# Mutating an antibody Fv against an AsnC family regulator

The target was an AsnC family transcriptional regulator from Paenibacillus.

Target sequence: MLDSIDNHILQRLAQNSRISYTDLAKEVGLSGVAVKERIDKLVNQGIIEQFSIVVNAEKLGKKISAYLELEVEPAHLNTIVEELKANEQVAVLYEMTGACLLHVHILVEDMDQMEQFMHESIYALTGILRVENQILLKRHKNQDGLNI

Starting Fv, with VH and VL each numbered sequentially: VH: EVQLQESGPSLVKPSQTLSLTCSVTGDSITIGLWSWIRKFPGNKLEYMGYISYDGYTRYHPSLKSRISITRDTSKNQYYLQLNSVTTEDTATYYCARGLLDYWGQGTSVTVSS VL: DIVLTQSPATLSVTPGDSVSLSCRASQSVNRRVHWYQQKSHESPRLLIKYASLRQSGIPSRFSGSGSGTDFTLSINSVETEDFGMYFCQQNYYSPSTFGGGTKLEIK

Co-folded model of the target and the binder:
Amino acid sequence: MLDSIDNHILQRLAQNSRISYTDLAKEVGLSGVAVKERIDKLVNQGIIEQFSIVVNAEKLGKKISAYLELEVEPAHLNTIVEELKANEQVAVLYEMTGACLLHVHILVEDMDQMEQFMHESIYALTGILRVENQILLKRHKNQDGLNI
Amino acid sequence: EVQLQESGPSLVKPSQTLSLTCSVTGDSITIGLWSWIRKFPGNKLEYMGYISYDGYTRYHPSLKSRISITRDTSKNQYYLQLNSVTTEDTATYYCARGLLDYWGQGTSVTVSS
Amino acid sequence: DIVLTQSPATLSVTPGDSVSLSCRASQSVNRRVHWYQQKSHESPRLLIKYASLRQSGIPSRFSGSGSGTDFTLSINSVETEDFGMYFCQQNYYSPSTFGGGTKLEIK
């Protein structure tokens, strides 16, 4: 069960994960060791899933970001999921409510690679019934995993 | 259960057109991708191109001026046509499904006068 | 075009040995490398996709690893049916390309 100190730690780390344990300890009235222990516990419990960075994919050459909605045959769902999980161009993969729907977020370098991806990584799969593709124009906000 | 089988001539003269057929059973060519790959003497593989479920084609740039991949959905067959062949086109030709998970047995084609 | 360099060109081993086959890309292809086996008088057979995902029906003694430019196919305890050619392929950039192959042969 999370107490008010745990919630404060989560909120501060969500805003700036580079905050020092010393500064965070001052905010919550604990020692740096006690803060580290609380953070380790949150990781061990799976409340903090990982520490990572958020990058500007466009500046790394991934100029195209798109969301796909896939309707798939139930008999092929597990195979399709395994294929997409292994595909590095797939950044996010969700199984959705409803009849065998997948939500897929992809990052590719350009429209030629988008066309290649759609044919070679999506249409090549057995069991794809319907595909909707929406290319993202501009990212106005990115707080995925930051809204606590 | 998915099977692909290549057929066509084993000998073609230089400057002629190589035409091959891939017959598919156990799956419909109106779904997915359908590729042609060739293996040269010396074990060098080249991905030649594909035709997709809707007839869209993509070709290796070095072949683009002389390759054509077509299909007949009523026969569940797709085809390779390679124009103006030379002895450098001597190879074993394979058809394969999508992610290259099913391959035909291959057909050896020799280009010589 | 992305050049895939496979090494060694030939690897002579005794059944029961464990081996590693190398595939090096001329520039990063992320994890979009796939491995194939081709035995004498047979068609290529997909073994590993996306560098490390074993294809259904492939024995667990086959495994793959790598990302970027360096990729490895490992065979733990080679069996007599494993002798043949091994190819890597990238399909991150068009055109898709294959490595020159490694021949695994009996010593």

All structures and binding effects described here came from computation, and none was measured.

Mutant 1 combined VH L33I, VH Y53F and VL Y50D. VH L33 had packed against target H119, E120 and A124, VH Y53 against target Y123, and VL Y50 against target A86 and N87. It was predicted to bind about as well as the starting design, which remained the incumbent. The isoleucine and phenylalanine kept most of the packing, perhaps because they resemble the residues they replaced. The aspartate sat near the like-charged target E83 without an evident net cost.

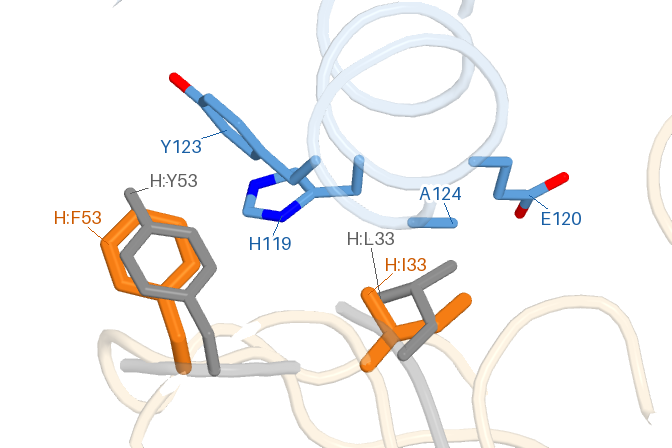
VH L33I and Y53F beside target H119, E120, Y123 and A124, with old side chains gray, new ones orange and target residues blue. Here and below, any dashes link polar atoms that lie close in one sampled model; a bond that most other predictions lack is treated as absent in the text.

Mutant 2 carried VH L33D, VH Y56D and VL L53A. VH L33 had lain against target H119, E120 and A124, VH Y56 had hydrogen-bonded to target E115 and packed on H119, and VL L53 had touched target A86. Predicted binding was far worse, and no reliable complex emerged. Placing aspartates beside target glutamates while removing packing surface was a plausible cause, though the mutations could not be judged separately.

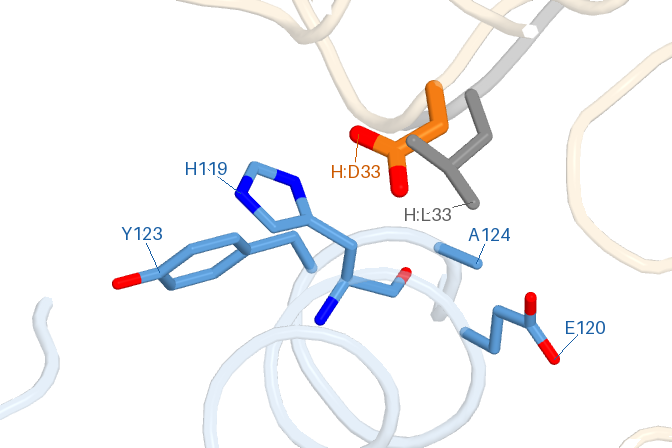
VH L33D with target H119, E120, Y123 and A124.

Mutant 3 made VH R97H, VL Y50F and VL Y92F. VH R97 had grazed target T126, VL Y50 had rested on target A86 and N87, and VL Y92 had hydrogen-bonded to target K62, E109 and Q113. The prediction showed no real change. VL F50 packed on target E83 and A86, while VH H97 and VL F92 made no lasting contact. A new hydrogen bond from VH Y50 to target E120 may have helped offset the losses.

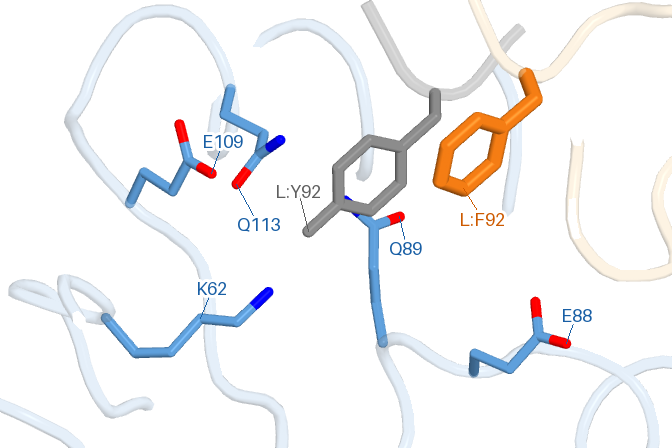
VL Y92F with target K62, E88, Q89, E109 and Q113.

Mutant 4 brought together VH Y56H, VL Y92Q and VL S94Q. VH Y56 had contacted target E115 and H119, VL Y92 had bonded to target K62, E109 and Q113, and VL S94 had only brushed target Q116. This mutant was predicted to bind far worse. Its placement on the target was too uncertain for contacts to explain the drop. Like mutant 2, it lacked VH Y56, which cast suspicion on that loss without proving it responsible.

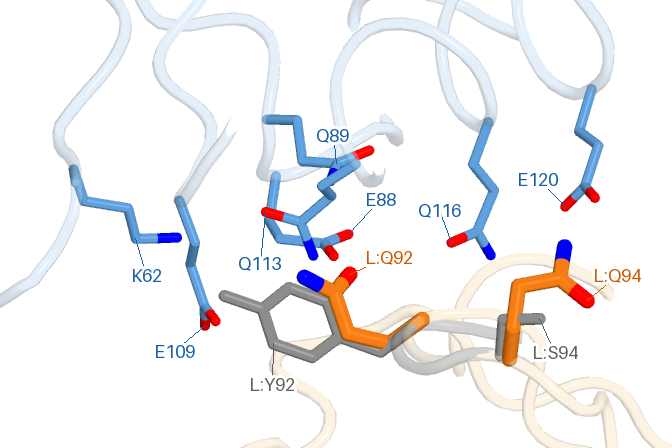
VL Y92Q and S94Q, overlaid on the incumbent's pose, near target K62, E88, Q89, E109, Q113 and Q116.

Mutant 5 had the single mutation VH L99R, at a CDR-H3 leucine that had packed on target A124. It was predicted to bind much as the incumbent did. The arginine kept that contact, added packing on target L125 and formed a salt bridge with target E83. The cost of stripping water from the charged groups may have cancelled the benefit of pairing them.

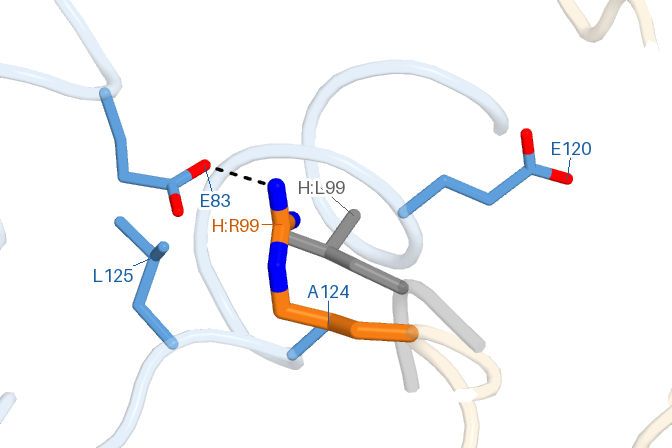
VH L99R among target E83, E120, A124 and L125.

Mutant 6 joined VL Y50F, L53M and Y92Q. VL Y50 and L53 had shared target A86, and VL Y92 had reached target K62, Q89, E109 and Q113. Predicted binding stayed about level. VL F50 packed on target E83 and A86, VL M53 on target E82, and VL Q92 on target E88. Since the glutamine was tolerated here, it was unlikely to explain mutant 4 by itself.

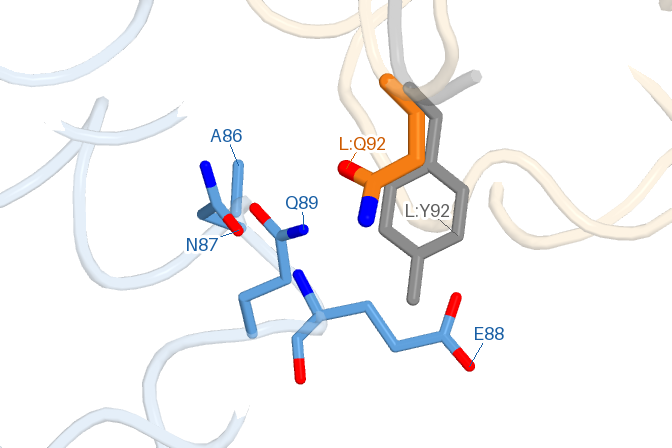
VL Y92Q near target A86, N87, E88 and Q89, with the incumbent overlaid on the mutant's pose.

Mutant 7 introduced VH G32P, VH Y53W and VL Y50I. VH G32 had skimmed target Y123 and A124, VH Y53 had packed on target Y123, and VL Y50 on target A86 and N87. The mutant was predicted to bind neither better nor worse. The proline settled against target A124, the tryptophan found no steady partner, and the isoleucine only grazed target E83 and A86. Neither tyrosine appeared indispensable.

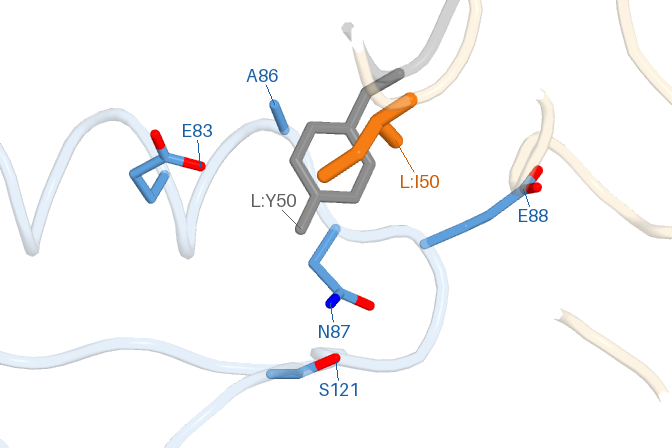
VL Y50I with target E83, A86, N87, E88 and S121.

Mutant 8 tested VL Y92R alone. This CDR-L3 tyrosine had packed on target Q89 and hydrogen-bonded to K62, E109 and Q113. The mutant was predicted to bind better and became the incumbent. The arginine formed salt bridges with target E88 and E109 while still contacting Q89 and Q113. A long, positive side chain probably suited this acidic patch, enough to outweigh the contacts that neighboring VL Y93 lost with target E109.

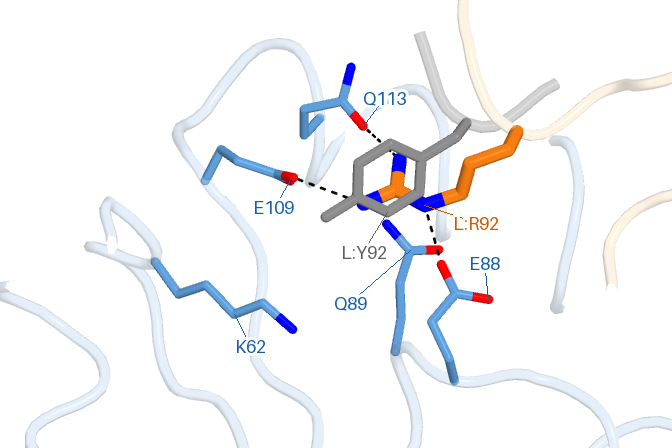
VL Y92R among target K62, E88, Q89, E109 and Q113.

Mutant 9 made only VH R58S, at a CDR-H2 arginine that had formed a salt bridge with target D112. Binding was predicted to be worse. The serine made no steady contact, and VH R97 also lost a hydrogen bond to target T126. Serine presumably lacked both the reach and the charge to engage the aspartate.

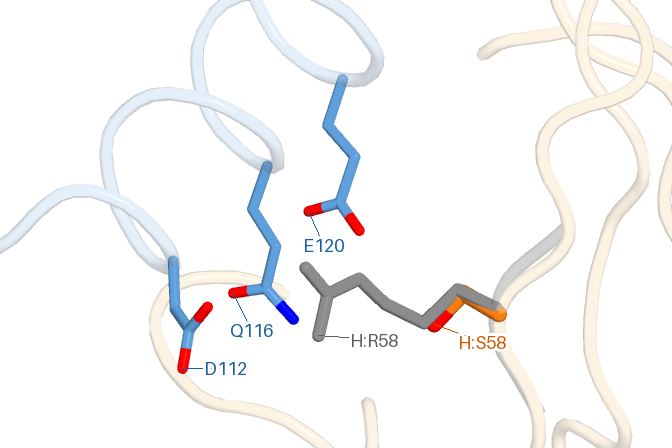
VH R58S with target D112, Q116 and E120.

Mutant 10 paired VL N30Y with VL R31G in CDR-L1. The asparagine had packed on target E88, and the arginine had lightly touched target A86. The pair was predicted to bind better, and both mutations passed into the new incumbent. VL Y30 still lay on target E88, VL G31 had no lasting contact, and VL R32 gained a salt bridge with target E88. Either the broader ring or a more flexible loop could have helped.

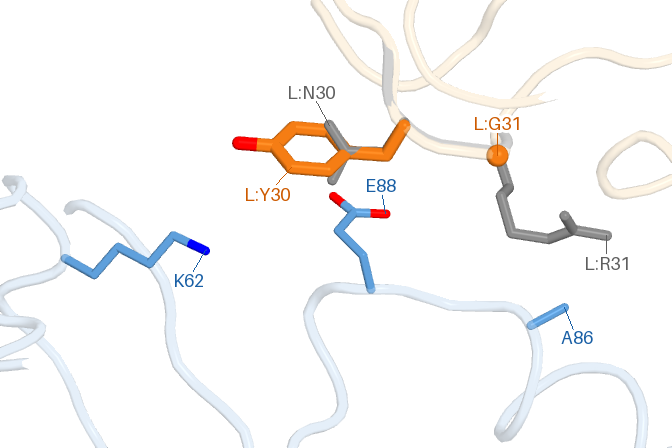
VL N30Y and R31G near target K62, A86 and E88.

Mutant 11 changed adjacent CDR-H2 residues with VH S52Y and Y53R. The serine had just reached target H119, and the tyrosine had packed on target Y123. The prediction was for worse binding. VH Y52 packed on both of those target residues, but VH R53 engaged nothing steadily and VH R58 lost a salt bridge with target E120. The added bulk may have displaced its neighbors.

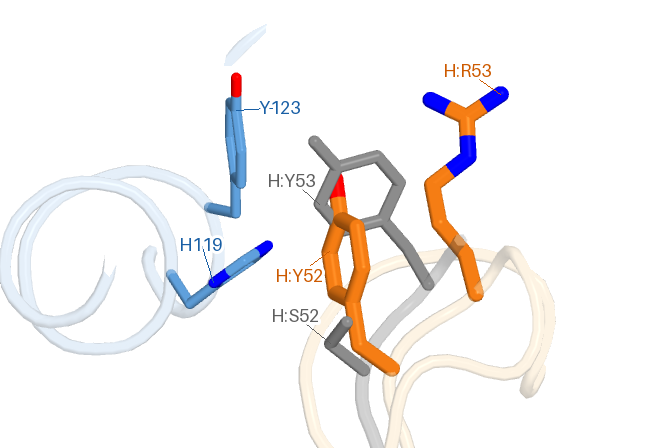
VH S52Y and Y53R beside target H119 and Y123.

Mutant 12 combined VH G32Q, VH L99R and VL S52Y. VH G32 had grazed target Y123 and A124, VH L99 had packed on target A124, and VL S52 had lacked a steady partner. Predicted to bind better, it took over as incumbent with all three mutations. VH Q32 packed on target A124 and hydrogen-bonded to T126, VH R99 paired with target E83 and bonded to the E120 backbone, and VL Y52 covered target A86. Because VH L99R alone had made little difference, the gain probably depended on at least one companion mutation.

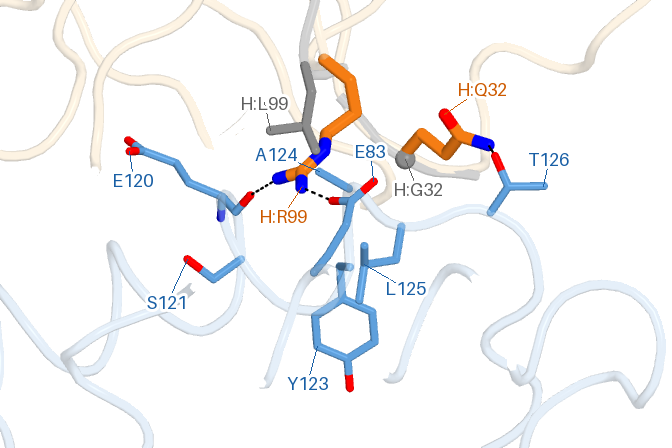
VH L99R and G32Q with target E83, E120, Y123, A124, L125 and T126.

Mutant 13 carried VH I31Y and the reversion VL G31R, at positions that had both lacked steady target contact. Predicted binding was essentially unchanged, so the incumbent stood. The tyrosine found no partner and the arginine merely brushed target A86, suggesting that neither added much in this setting.

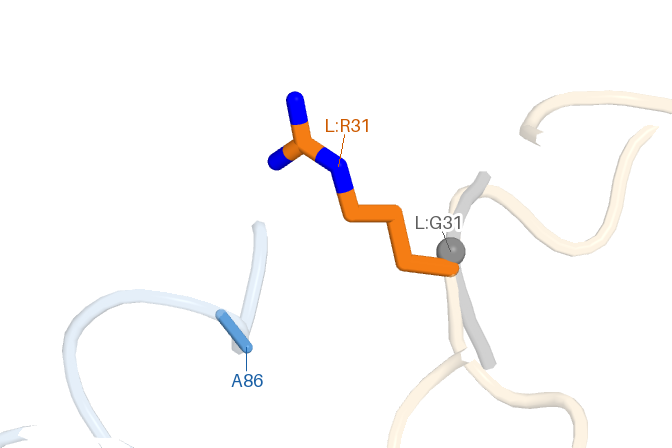
VL G31R beside target A86.

Mutant 14 made VH S52R, R97H and R99Y. VH S52 had hydrogen-bonded to target H119, VH R97 had grazed target T126, and VH R99 had contacted target E83, E120 and A124. It was predicted to bind far worse. VH R52 gained a salt bridge with target E115, but VH H97 sat idle and VH Y99 kept only the bond to the target E120 backbone. VH L33, Y50 and Y56 also lost packing on target H119 or E115. Crowding at VH 52, as suspected in mutant 11, and the lost charge at VH 99 were both possible causes.

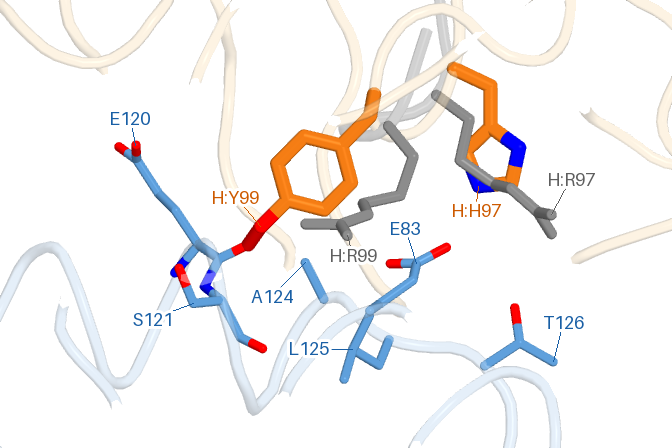
VH R99Y and R97H with target E83, E120, A124, L125 and T126.

Mutant 15 tested VL R92H alone. The arginine had formed salt bridges with target E88 and E109, despite lying near the positive target K62. The mutant was predicted to bind worse. Histidine made only glancing contacts, and VL R32 lost its own salt bridge with target E88. Being shorter and mostly uncharged, histidine probably could not span the glutamates.

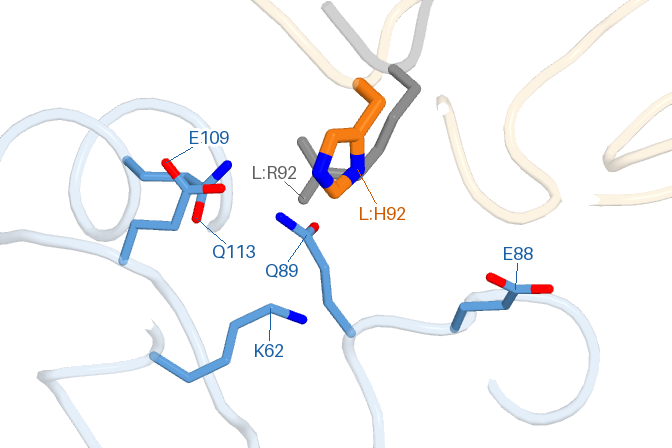
VL R92H among target K62, E88, Q89, E109 and Q113.

Mutant 16 introduced VH I29D, VH I31Y and VL R32H. Neither isoleucine had held a steady contact, whereas VL R32 had bonded to target N87, E88 and Q89. Binding was predicted to be better, and the mutant became the incumbent. VH D29 packed on target T126 and hydrogen-bonded to the G127 backbone. VH Y31 packed on target Y123, I128, R130 and V131 and bonded to the V131 backbone, while VL H32 bonded to target N87 and E88. The same tyrosine had been idle in mutant 13, so the accompanying mutations may have repositioned CDR-H1.

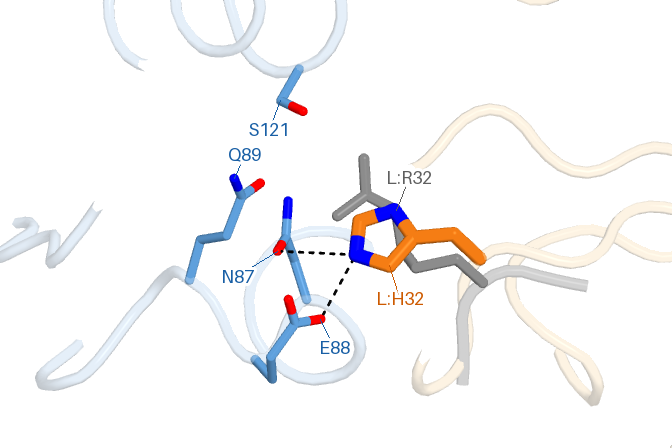
VL R32H with target N87, E88, Q89 and S121.

Mutant 17 combined VH Y50L, VL Y50M and VL L53Y. VH Y50 had packed on target H119 and hydrogen-bonded to E120, VL Y50 had covered target E83, A86 and N87, and VL L53 had touched target E82 and E83. It was predicted to bind worse. VH L50 kept only packing on target E120, VL M50 lost target E83, and VL Y53 reached target T79. VH Y31 also lost packing on target R130 and its bond to V131. Earlier tolerance at VL 50 pointed tentatively to the other mutations.

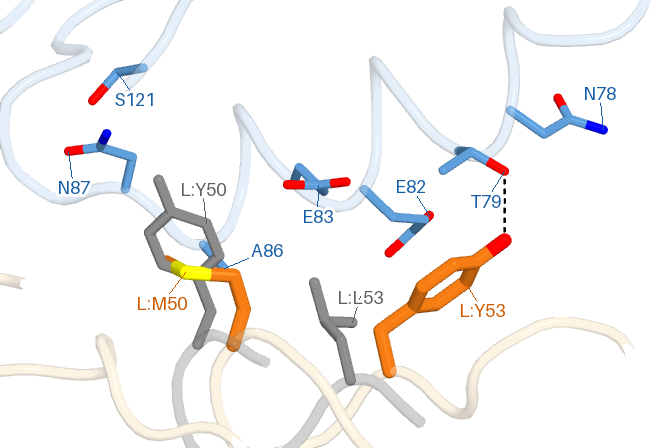
VL Y50M and L53Y near target T79, E82, E83, A86 and N87.

Mutant 16 was the best design overall and was predicted to bind far better than the start, with a confidently modelled interface. It carried VH I29D, I31Y, G32Q and L99R, and VL N30Y, R31G, R32H, S52Y and Y92R.

Final sequence: VH: EVQLQESGPSLVKPSQTLSLTCSVTGDSDTYQLWSWIRKFPGNKLEYMGYISYDGYTRYHPSLKSRISITRDTSKNQYYLQLNSVTTEDTATYYCARGRLDYWGQGTSVTVSS VL: DIVLTQSPATLSVTPGDSVSLSCRASQSVYGHVHWYQQKSHESPRLLIKYAYLRQSGIPSRFSGSGSGTDFTLSINSVETEDFGMYFCQQNRYSPSTFGGGTKLEIK

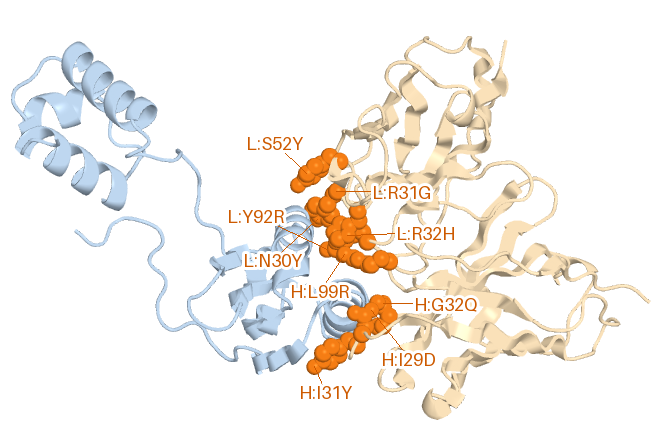
The final complex, with the target pale blue, the binder pale orange and side chains that differ from the start as orange spheres.

The predictions favored long, positive side chains facing the target's acidic patches. The clearest cases, each tested alone, were VL R92 at target E88 and E109, and VH R58 at target D112. VH R99 paired with target E83 but gave no gain by itself.

Around target E115, H119 and E120, the predictions favored keeping VH L33, Y50 and Y56 for packing, with a small polar residue at VH 52. The best design also reached target Y123 through V131 using polar VH D29 and Q32 and aromatic VH Y31, and met target A86 through E88 with the rings of VL Y30, H32 and Y52. These preferences rested on combined mutations and were less certain.

The changes to avoid, by these predictions, were shorter, uncharged replacements for VH R58 or VL R92 and, more tentatively, bulk at VH 52, aspartate at VH 33, and loss of the tyrosines at VH 50 and 56.